The target is a ubiquitin-like domain-containing protein from Didymodactylos carnosus.

Target sequence: MALVDTAVYFDYSIKMIQLRPSDKLFDIENTLKNDLEVDMNVHHIQFFDNRVGKYVNLDENYFNGANELLLWSKNAIIELQVVSQQEQQQQQQGIDIIF

Starting minibinder sequence: SEEDDELLTPEERELRKEFKEYARKLVRAQKRLKEKGGKSEELKEEKTSLKHGITKIFAKVPPEVREILANDQEKIAKELQ

Folding the sequences together gives this model.
């Protein structure tokens, strides 16, 4: 069972972590909370979806075959970014961003 | 640091130069987006492209070089904030 290198963009920092293909959303959130001290009460995770070329919200729907999300990043490091709830609310309240 | 270049192959040194350029552009784009209240689509797209470019560089280097690059990013962010 291979670990998957993952780049996490949070504030002005870039951190590398390793995920398992079996990880679910909760597992990833725990890793960010424990290893990078992310407060998941006021932040959420986005991942770079190669199919659309954008960061999109990471939710439970991407774990109906969790490896499918990770596999689409094959030969690349998985890209995550951590976004504040305030930043996301501004995006939703202003104008929906078509990416 | 510049001392870290002694630990790198010539190809890794070129990747480090490229990384630093992306990192500077990313920090500047983040600052400009904040100044615009988070409402510039052009800047959001630029940030995404720069992050993706940085990730591709990370994919080409071993973990010890990734640590050097991460430290470079922190220094650049502090300098340009």
């Amino acid at each position: 069972m291979a670990l998957v290198d993952t780049a996490v963009y949070f504030d002005y920092s870039i951190k590398m972590i390793q995920l398992r293909p079996s990880d679910k959303l909760f597992d990833i959130e725990n890793t960010l909370k424990n290893d990078l001290e992310v407060d998941m009460n006021v932040h959420h995770i986005q991942f770079f979806d190669n199919r659309v070329g954008k960061y999109v919200n990471l939710d439970e729907n991407y774990f109906n075959g969790a490896n499918e999300l990770l596999l689409w990043s094959k030969n690349a490091i998985i890209e995550l970014q951590v976004v504040s709830q305030q930043e996301q609310q501004q995006q939703q309240q202003g104008i929906d961003i078509i990416f | 640091s510049e001392e870290d270049d002694e630990l790198l192959t010539p190809e890794e040194r070129e990747l480090r130069k490229e990384f630093k350029e992306y990192a500077r552009k990313l920090v500047r784009a983040q600052k400009r987006l904040k100044e615009k209240g988070g409402k510039s689509e052009e800047l959001k797209e630029e940030k995404t492209s720069l992050k993706h470019g940085i990730t591709k560089i990370f994919a080409k280097v071993p973990p010890e070089v990734r640590e050097i690059l991460a430290n470079d990013q922190e220094k650049i962010a502090k300098e340009l904030q």

Nothing here has been assayed: all structures and effects on binding are a model's predictions.

Binder F58 rests against target I14 and M16, while binder Q73 touches target I14 and hydrogen-bonds to the backbone of target Y12. Is it true that F58I with Q73W would impair recognition of the target?

True: predicted recognition is greatly impaired, so the starting design remains the running best. I58 keeps its partners and W73 keeps the backbone bond, but W73 lies against target Y12 and S13, and neither it nor binder I54 packs against target I14. Poorer coverage of that hydrophobic residue may be the cost, though either replacement could be responsible.

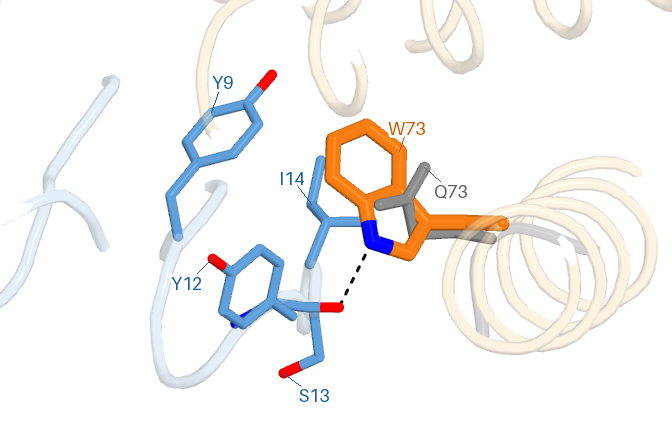
Q73W near target Y9, Y12, S13 and I14, with the old side chain gray, the new one orange and target residues blue. Throughout, dashed lines are the polar contacts of just the one model drawn; some don't hold up in repeat predictions, and the text doesn't count them.

Binder I54, in helix 3, sits against target Y9 and I14. How does I54W alter the interaction?

The predicted interaction is greatly diminished. Tryptophan touches the same residues, so the contacts do not explain the loss; its large ring may simply fit the space poorly.

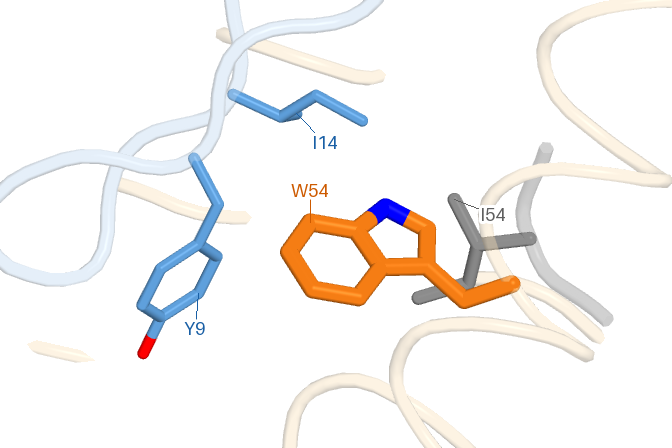
I54W beside target Y9 and I14.

Binder K51, a turn before I54, leans on target Y9 and Y55 and hydrogen-bonds to target Q81 and, through its own backbone, Y9. Is K51W with I54W tolerated without loss of affinity?

No, much predicted affinity is lost. W51 trades its hydrogen bonds for ones to target Y55 and E79, and W54 leaves target Y9. Binder Q30 gains contact with target Y9, but binder T55 loses its side-chain bond there and its contact with target I77. The added bulk probably upsets this closely fitted network.

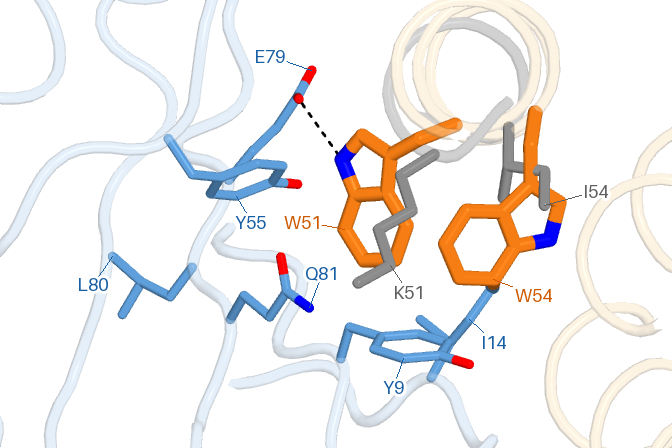
K51W and I54W among target Y9, I14, Y55, E79 and Q81.

Binder A77, in helix 4, touches target Y12. Might you tell me whether A77H makes this a weaker binder?

Yes, it is predicted to be weaker. Histidine still meets target Y12, but binder V27 and Q81 lose it, and binder Q73 moves its hydrogen bond to the backbone of target I14. A small residue here seems to let its neighbours close around the tyrosine.

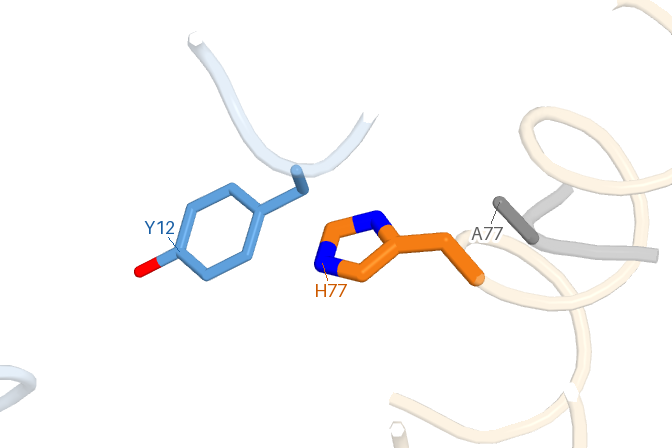
A77H beside target Y12.

Binder H52, in helix 3, lies against target F48 and hydrogen-bonds to target E79. What does H52Y do to the interaction?

The modelled interaction is diminished. Tyrosine abandons those partners for target K74 and N75, which apparently do not make up for the aromatic contact and the bond to the carboxylate.

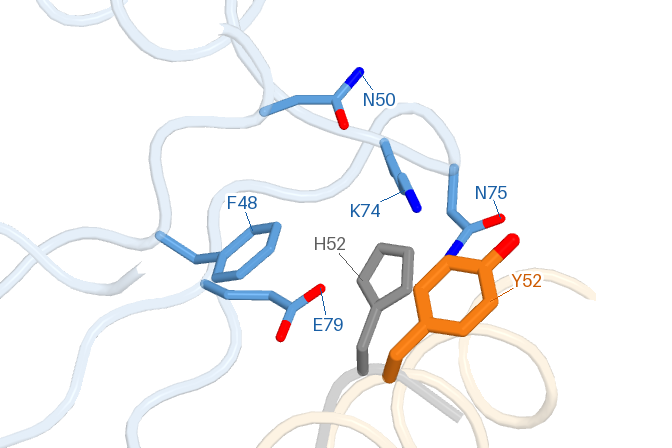
H52Y with target F48, N50, K74, N75 and E79.

Binder A59 touches target I77, while binder H52 meets target F48 and E79, and binder Q73 meets target Y12 and I14. Are H52Q, A59M and Q73W tolerated together without loss of affinity?

No, computed affinity falls steeply. Q52 keeps target F48 but loses E79, M59 adds target D5, and W73 packs against target Y9, Y12 and I14 without the backbone bond. Binder I54 also loses target I14. The lost contacts may outweigh the new packing, but the replacements cannot be judged separately.

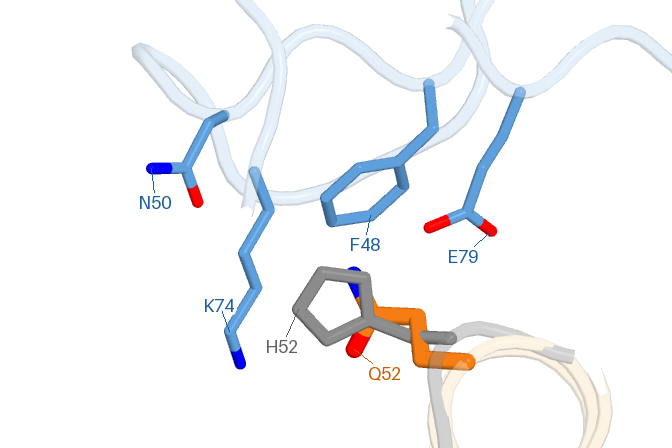
H52Q with target F48, N50, K74 and E79.

Could you tell me whether Q73R alone, at the helix 4 residue that bonds to the backbone of target Y12 and touches I14, weakens the binder?

Yes, the mutant is predicted to be far weaker. Arginine retains those contacts and adds packing against target Y12, so they offer no explanation. Perhaps a long, charged side chain is costly beside hydrophobic target I14.

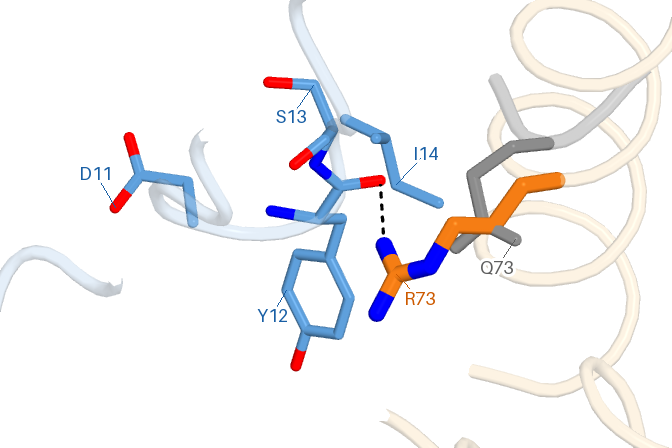
Q73R near target D11, Y12, S13 and I14.

Binder I54 contacts target Y9 and I14, and binder E74, in helix 4, forms a salt bridge with target K15. I54L with E74N would impair recognition: true?

True, predicted recognition is impaired. L54 only grazes its partners, N74 gives up the salt bridge and merely brushes target S13, and binder V27 loses target Y12. Both the altered branching and the missing charge could contribute.

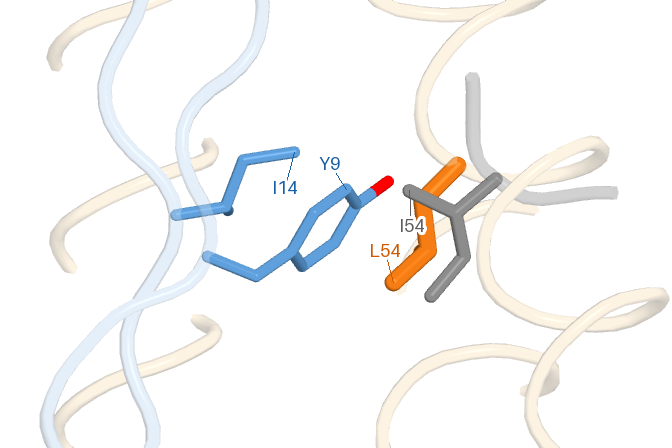
I54L beside target Y9 and I14.

In the binder's helix 2, Q30 rests on target Y12 and K31 just reaches it; binder K51 engages target Y9, Y55 and Q81. How do Q30R, K31M and K51Q alter the interaction?

The predicted interaction is enhanced, and this mutant becomes the running best. R30 contacts target D11 and Y12 and bonds to the D11 backbone, while M31 settles against that tyrosine. Q51 keeps the lysine's hydrogen bonds and exchanges packing for a bond to target Y55, and binder K47 now bonds to target Q81. Better cover for target Y12 and a richer polar network are plausible reasons, though no replacement is isolated.

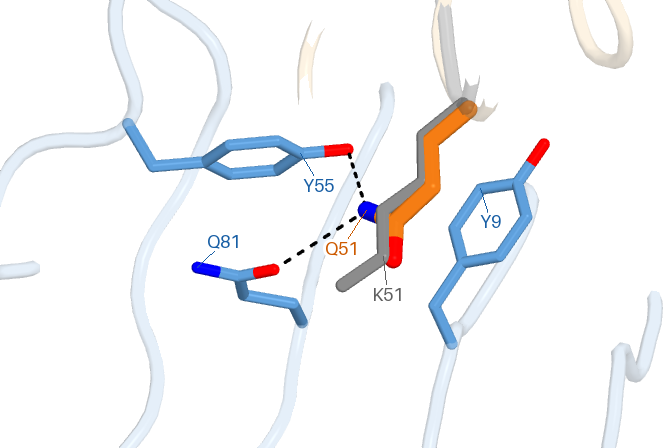
K51Q with target Y9, Y55 and Q81.

In the running best, binder T55 in helix 3 hydrogen-bonds to target Y9 and E79 and nestles against I77 and E79. Is T55R tolerated without loss of affinity?

No, predicted affinity drops sharply. The model cannot place the binder reliably, so the new contacts are unknown. Arginine is probably too long for a site that suits a short hydroxyl-bearing side chain.

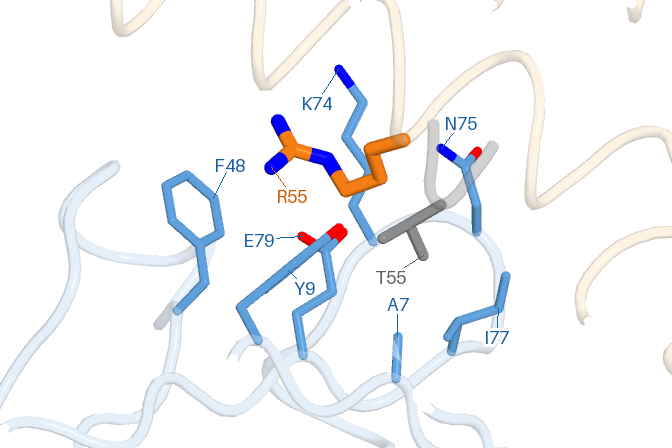
T55R among target A7, Y9, F48, I77 and E79.

Binder M31 and the binder's terminal Q81 touch target Y12, and binder Q51 bonds to target Y9, Y55 and Q81. I wonder, do M31S, Q51R and Q81N make a weaker binder?

Yes, weaker binding is expected. R51 keeps its bonds and reaches the backbone of target F99, and binder R30 and K34 also meet the target's tail. However, binder S31, N81 and V27 lose target Y12, binder L26 loses target Y9, and R30 loses its bond to target D11. The tail seems a poor substitute for these contacts.

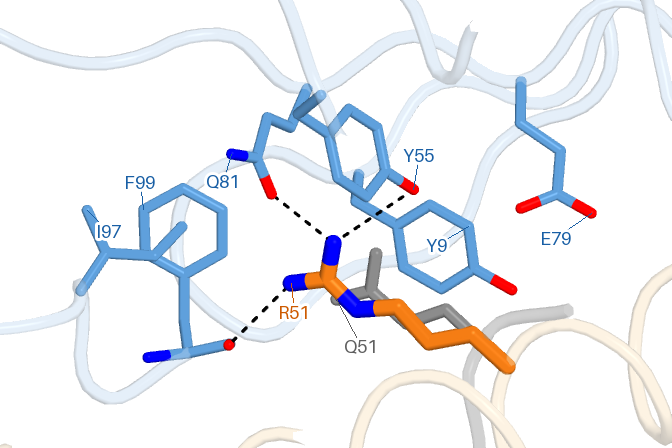
Q51R with target Y9, Y55, Q81 and F99.

Binder K34, in helix 2, and K56, in helix 3, have no lasting contact with the target. Might K34I with K56D make the binder weaker?

Not weaker; it is predicted to be stronger, and both replacements join the running best. D56 forms a salt bridge with target K74 and a hydrogen bond to N75, I34 skims target Y12, and binder R30 gains a salt bridge with target D11. Swapping a positive charge for a negative one near a target lysine likely helps, though its share is unknown.

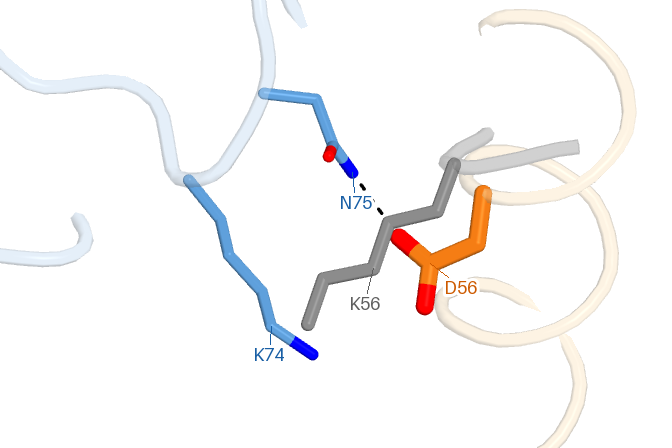
K56D beside target K74 and N75.

Binder R66, in helix 4, pairs with the charge of target D5 and lies along target M16. Is it true that R66Q would impair recognition?

True, and the predicted loss is large. The shorter, neutral glutamine forms no salt bridge and hardly reaches target M16, suggesting that arginine's charge and length both matter.

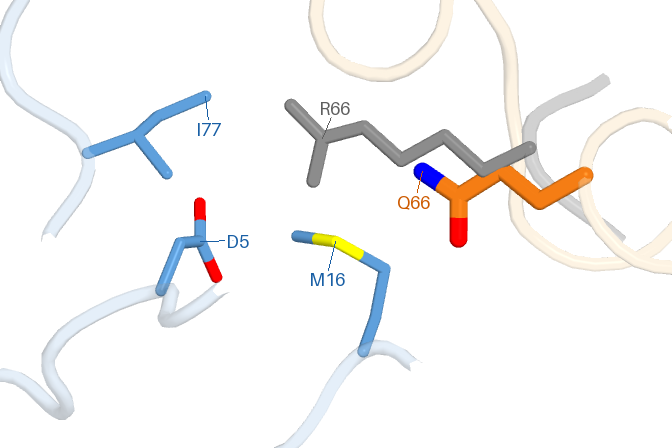
R66Q with target D5, M16 and I77.

Along the binder's helix 2, F19 touches target I14, L26 touches target Y9, and R30 holds target D11 and Y12. How do F19E, L26D and R30D change the interaction?

The computed interaction is greatly diminished, and the binder shifts. D26 and D30 hydrogen-bond to target Y9 and Y12 respectively, but E19 loses contact, and binder M31, K47 and Q51 each give up an interaction. The acids probably sacrifice hydrophobic packing and repel target D11.

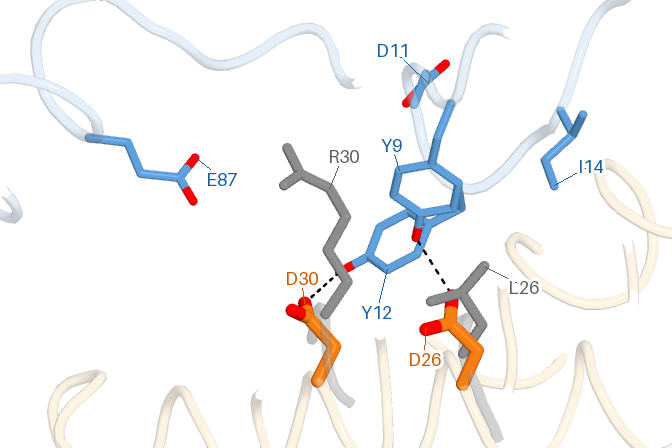
R30D and L26D near target Y9, D11, Y12 and I14.

Binder E41 grazes target I95, binder Q51 bonds to target Y9, Y55 and Q81, and binder A59 now lightly touches target N75 and I77. Are the helix 3 replacements E41Y, Q51L and A59Y tolerated without loss of affinity?

No, modelled affinity is far lower, and no dependable binding arrangement emerges. Leucine cannot make glutamine's side-chain hydrogen bonds, and tyrosine may crowd position 59, but there are no contacts to confirm either idea.

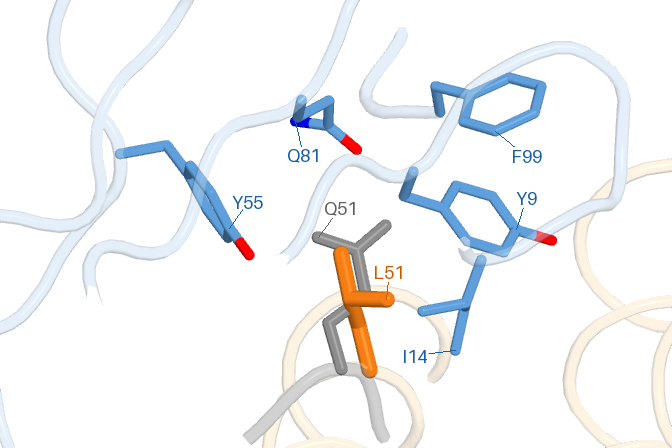
Q51L with target Y9, Y55 and Q81.

Binder H52 still rests on target F48 and bonds to target E79. Would you say that H52R makes this a weaker binder?

No, it is in fact predicted to be stronger, and H52R enters the running best. Arginine keeps target F48, forms a salt bridge with E79 and hydrogen-bonds to N50, although binder T55 loses its bond to target E79. Reaching the acid while covering the ring likely explains the gain; the tyrosine and glutamine mutants both lose that acid.

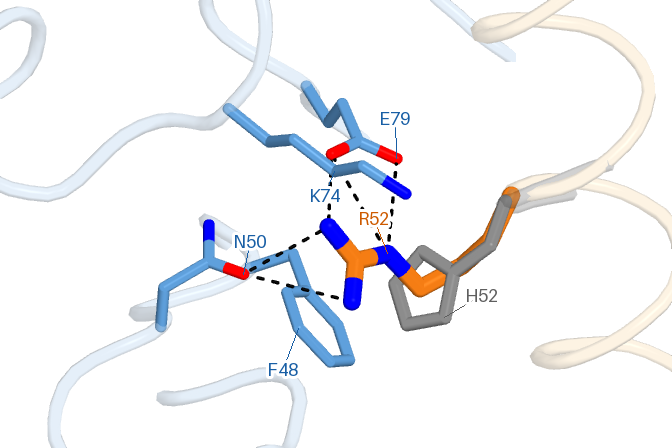
H52R with target F48, N50, K74 and E79.

Binder K39 sits in a loop without a stable target partner. K39H would impair recognition: true?

Not true; predicted recognition stays about the same, and the running best keeps K39. Histidine only brushes target Q90, presumably too lightly to matter.

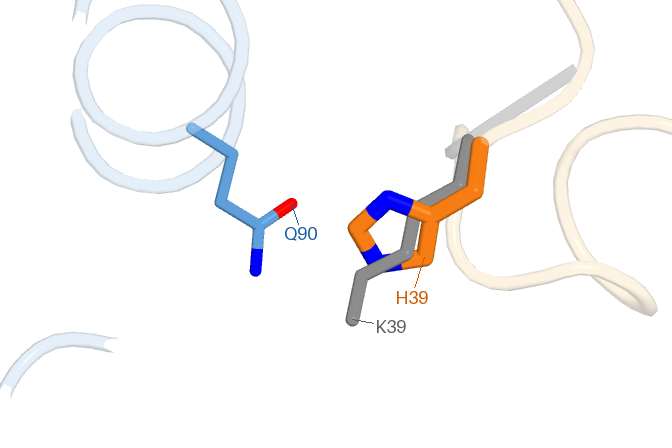
K39H near target Q90.

Binder A59 now sits against target N75, and binder Q73 still meets target I14 and the Y12 backbone. What do A59W and Q73K do to the interaction?

The predicted interaction is greatly diminished, and the binder's placement is too uncertain to give contacts. Either replacement could be responsible, since every mutant that enlarges A59 or replaces Q73 fares badly.

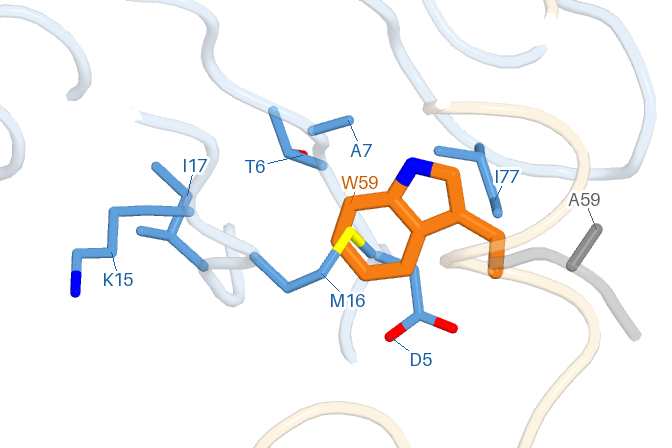
A59W laid onto the earlier design's pose, near target D5, A7, M16 and I77.

Binder F19 and V27 lean on target I14 and Y12 respectively, and binder E74 pairs with target K15. Can F19I, V27A and E74M be tolerated without loss of affinity?

No, expected affinity falls a long way. None of the new residues holds a steady contact, the binder shifts, and its L26 and R30 lose packing against target Y9 and D11, along with the D11 salt bridge. Smaller hydrophobic side chains and a missing charge pair probably loosen the fit together.

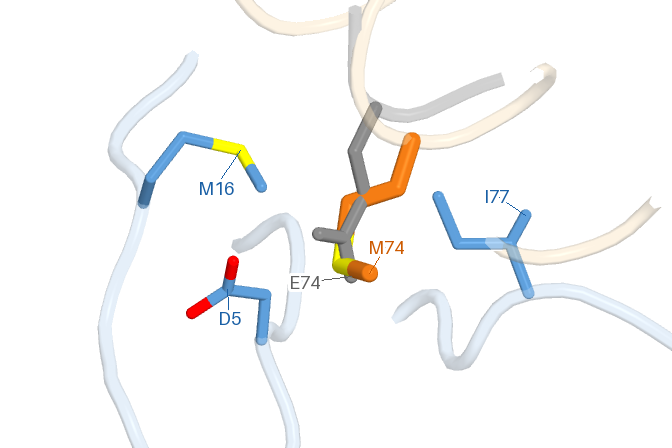
E74M, with the old binder laid onto the new pose and target D5, M16 and I77 drawn.

The best design overall is the H52R mutant, which carries Q30R, K31M, K34I, K51Q, H52R and K56D. It is predicted to bind far better than the start, with a confidently modelled interface.

Final sequence: SEEDDELLTPEERELRKEFKEYARKLVRARMRLIEKGGKSEELKEEKTSLQRGITDIFAKVPPEVREILANDQEKIAKELQ

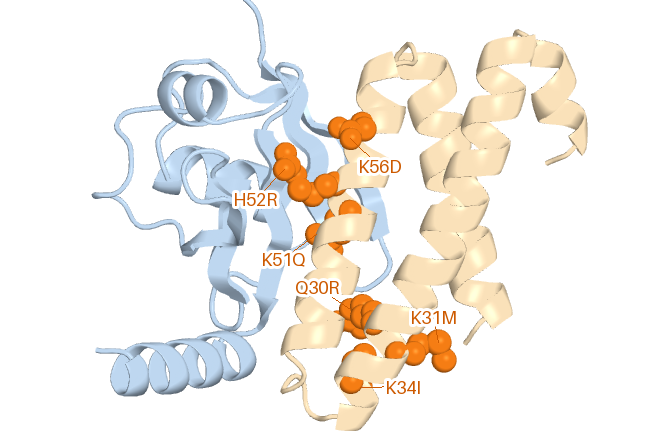
The final complex, with the target pale blue, the binder pale orange and side chains that differ from the start as orange spheres.

The predictions favor a binder that closely covers target Y9, Y12, I14 and M16. Hydrophobic binder residues F19, L26, V27, M31, I54 and F58 supply that cover, helped by a small A77 and the terminal Q81. Neutral polar side chains suit binder positions 51, 55 and 73: glutamine for target Y55 and Q81, threonine for target Y9, and glutamine for the backbone of target Y12. Binder T48 and R52 cover target F48.

Around these, the predictions favor complementary charges: binder R30, R52 and R66 facing target D11, E79 and D5, and binder D56 and E74 facing target K74 and K15.

They disfavor added bulk at binder positions 54, 55, 73 and 77, tyrosine at 52, and loss of the arginine at 66. Less certainly, because the evidence comes from combined replacements, they also disfavor large residues at 59, acids on the contact face of helix 2, smaller hydrophobic residues at 19, 27 and 58, and trading contact with target Y12 for the target's tail.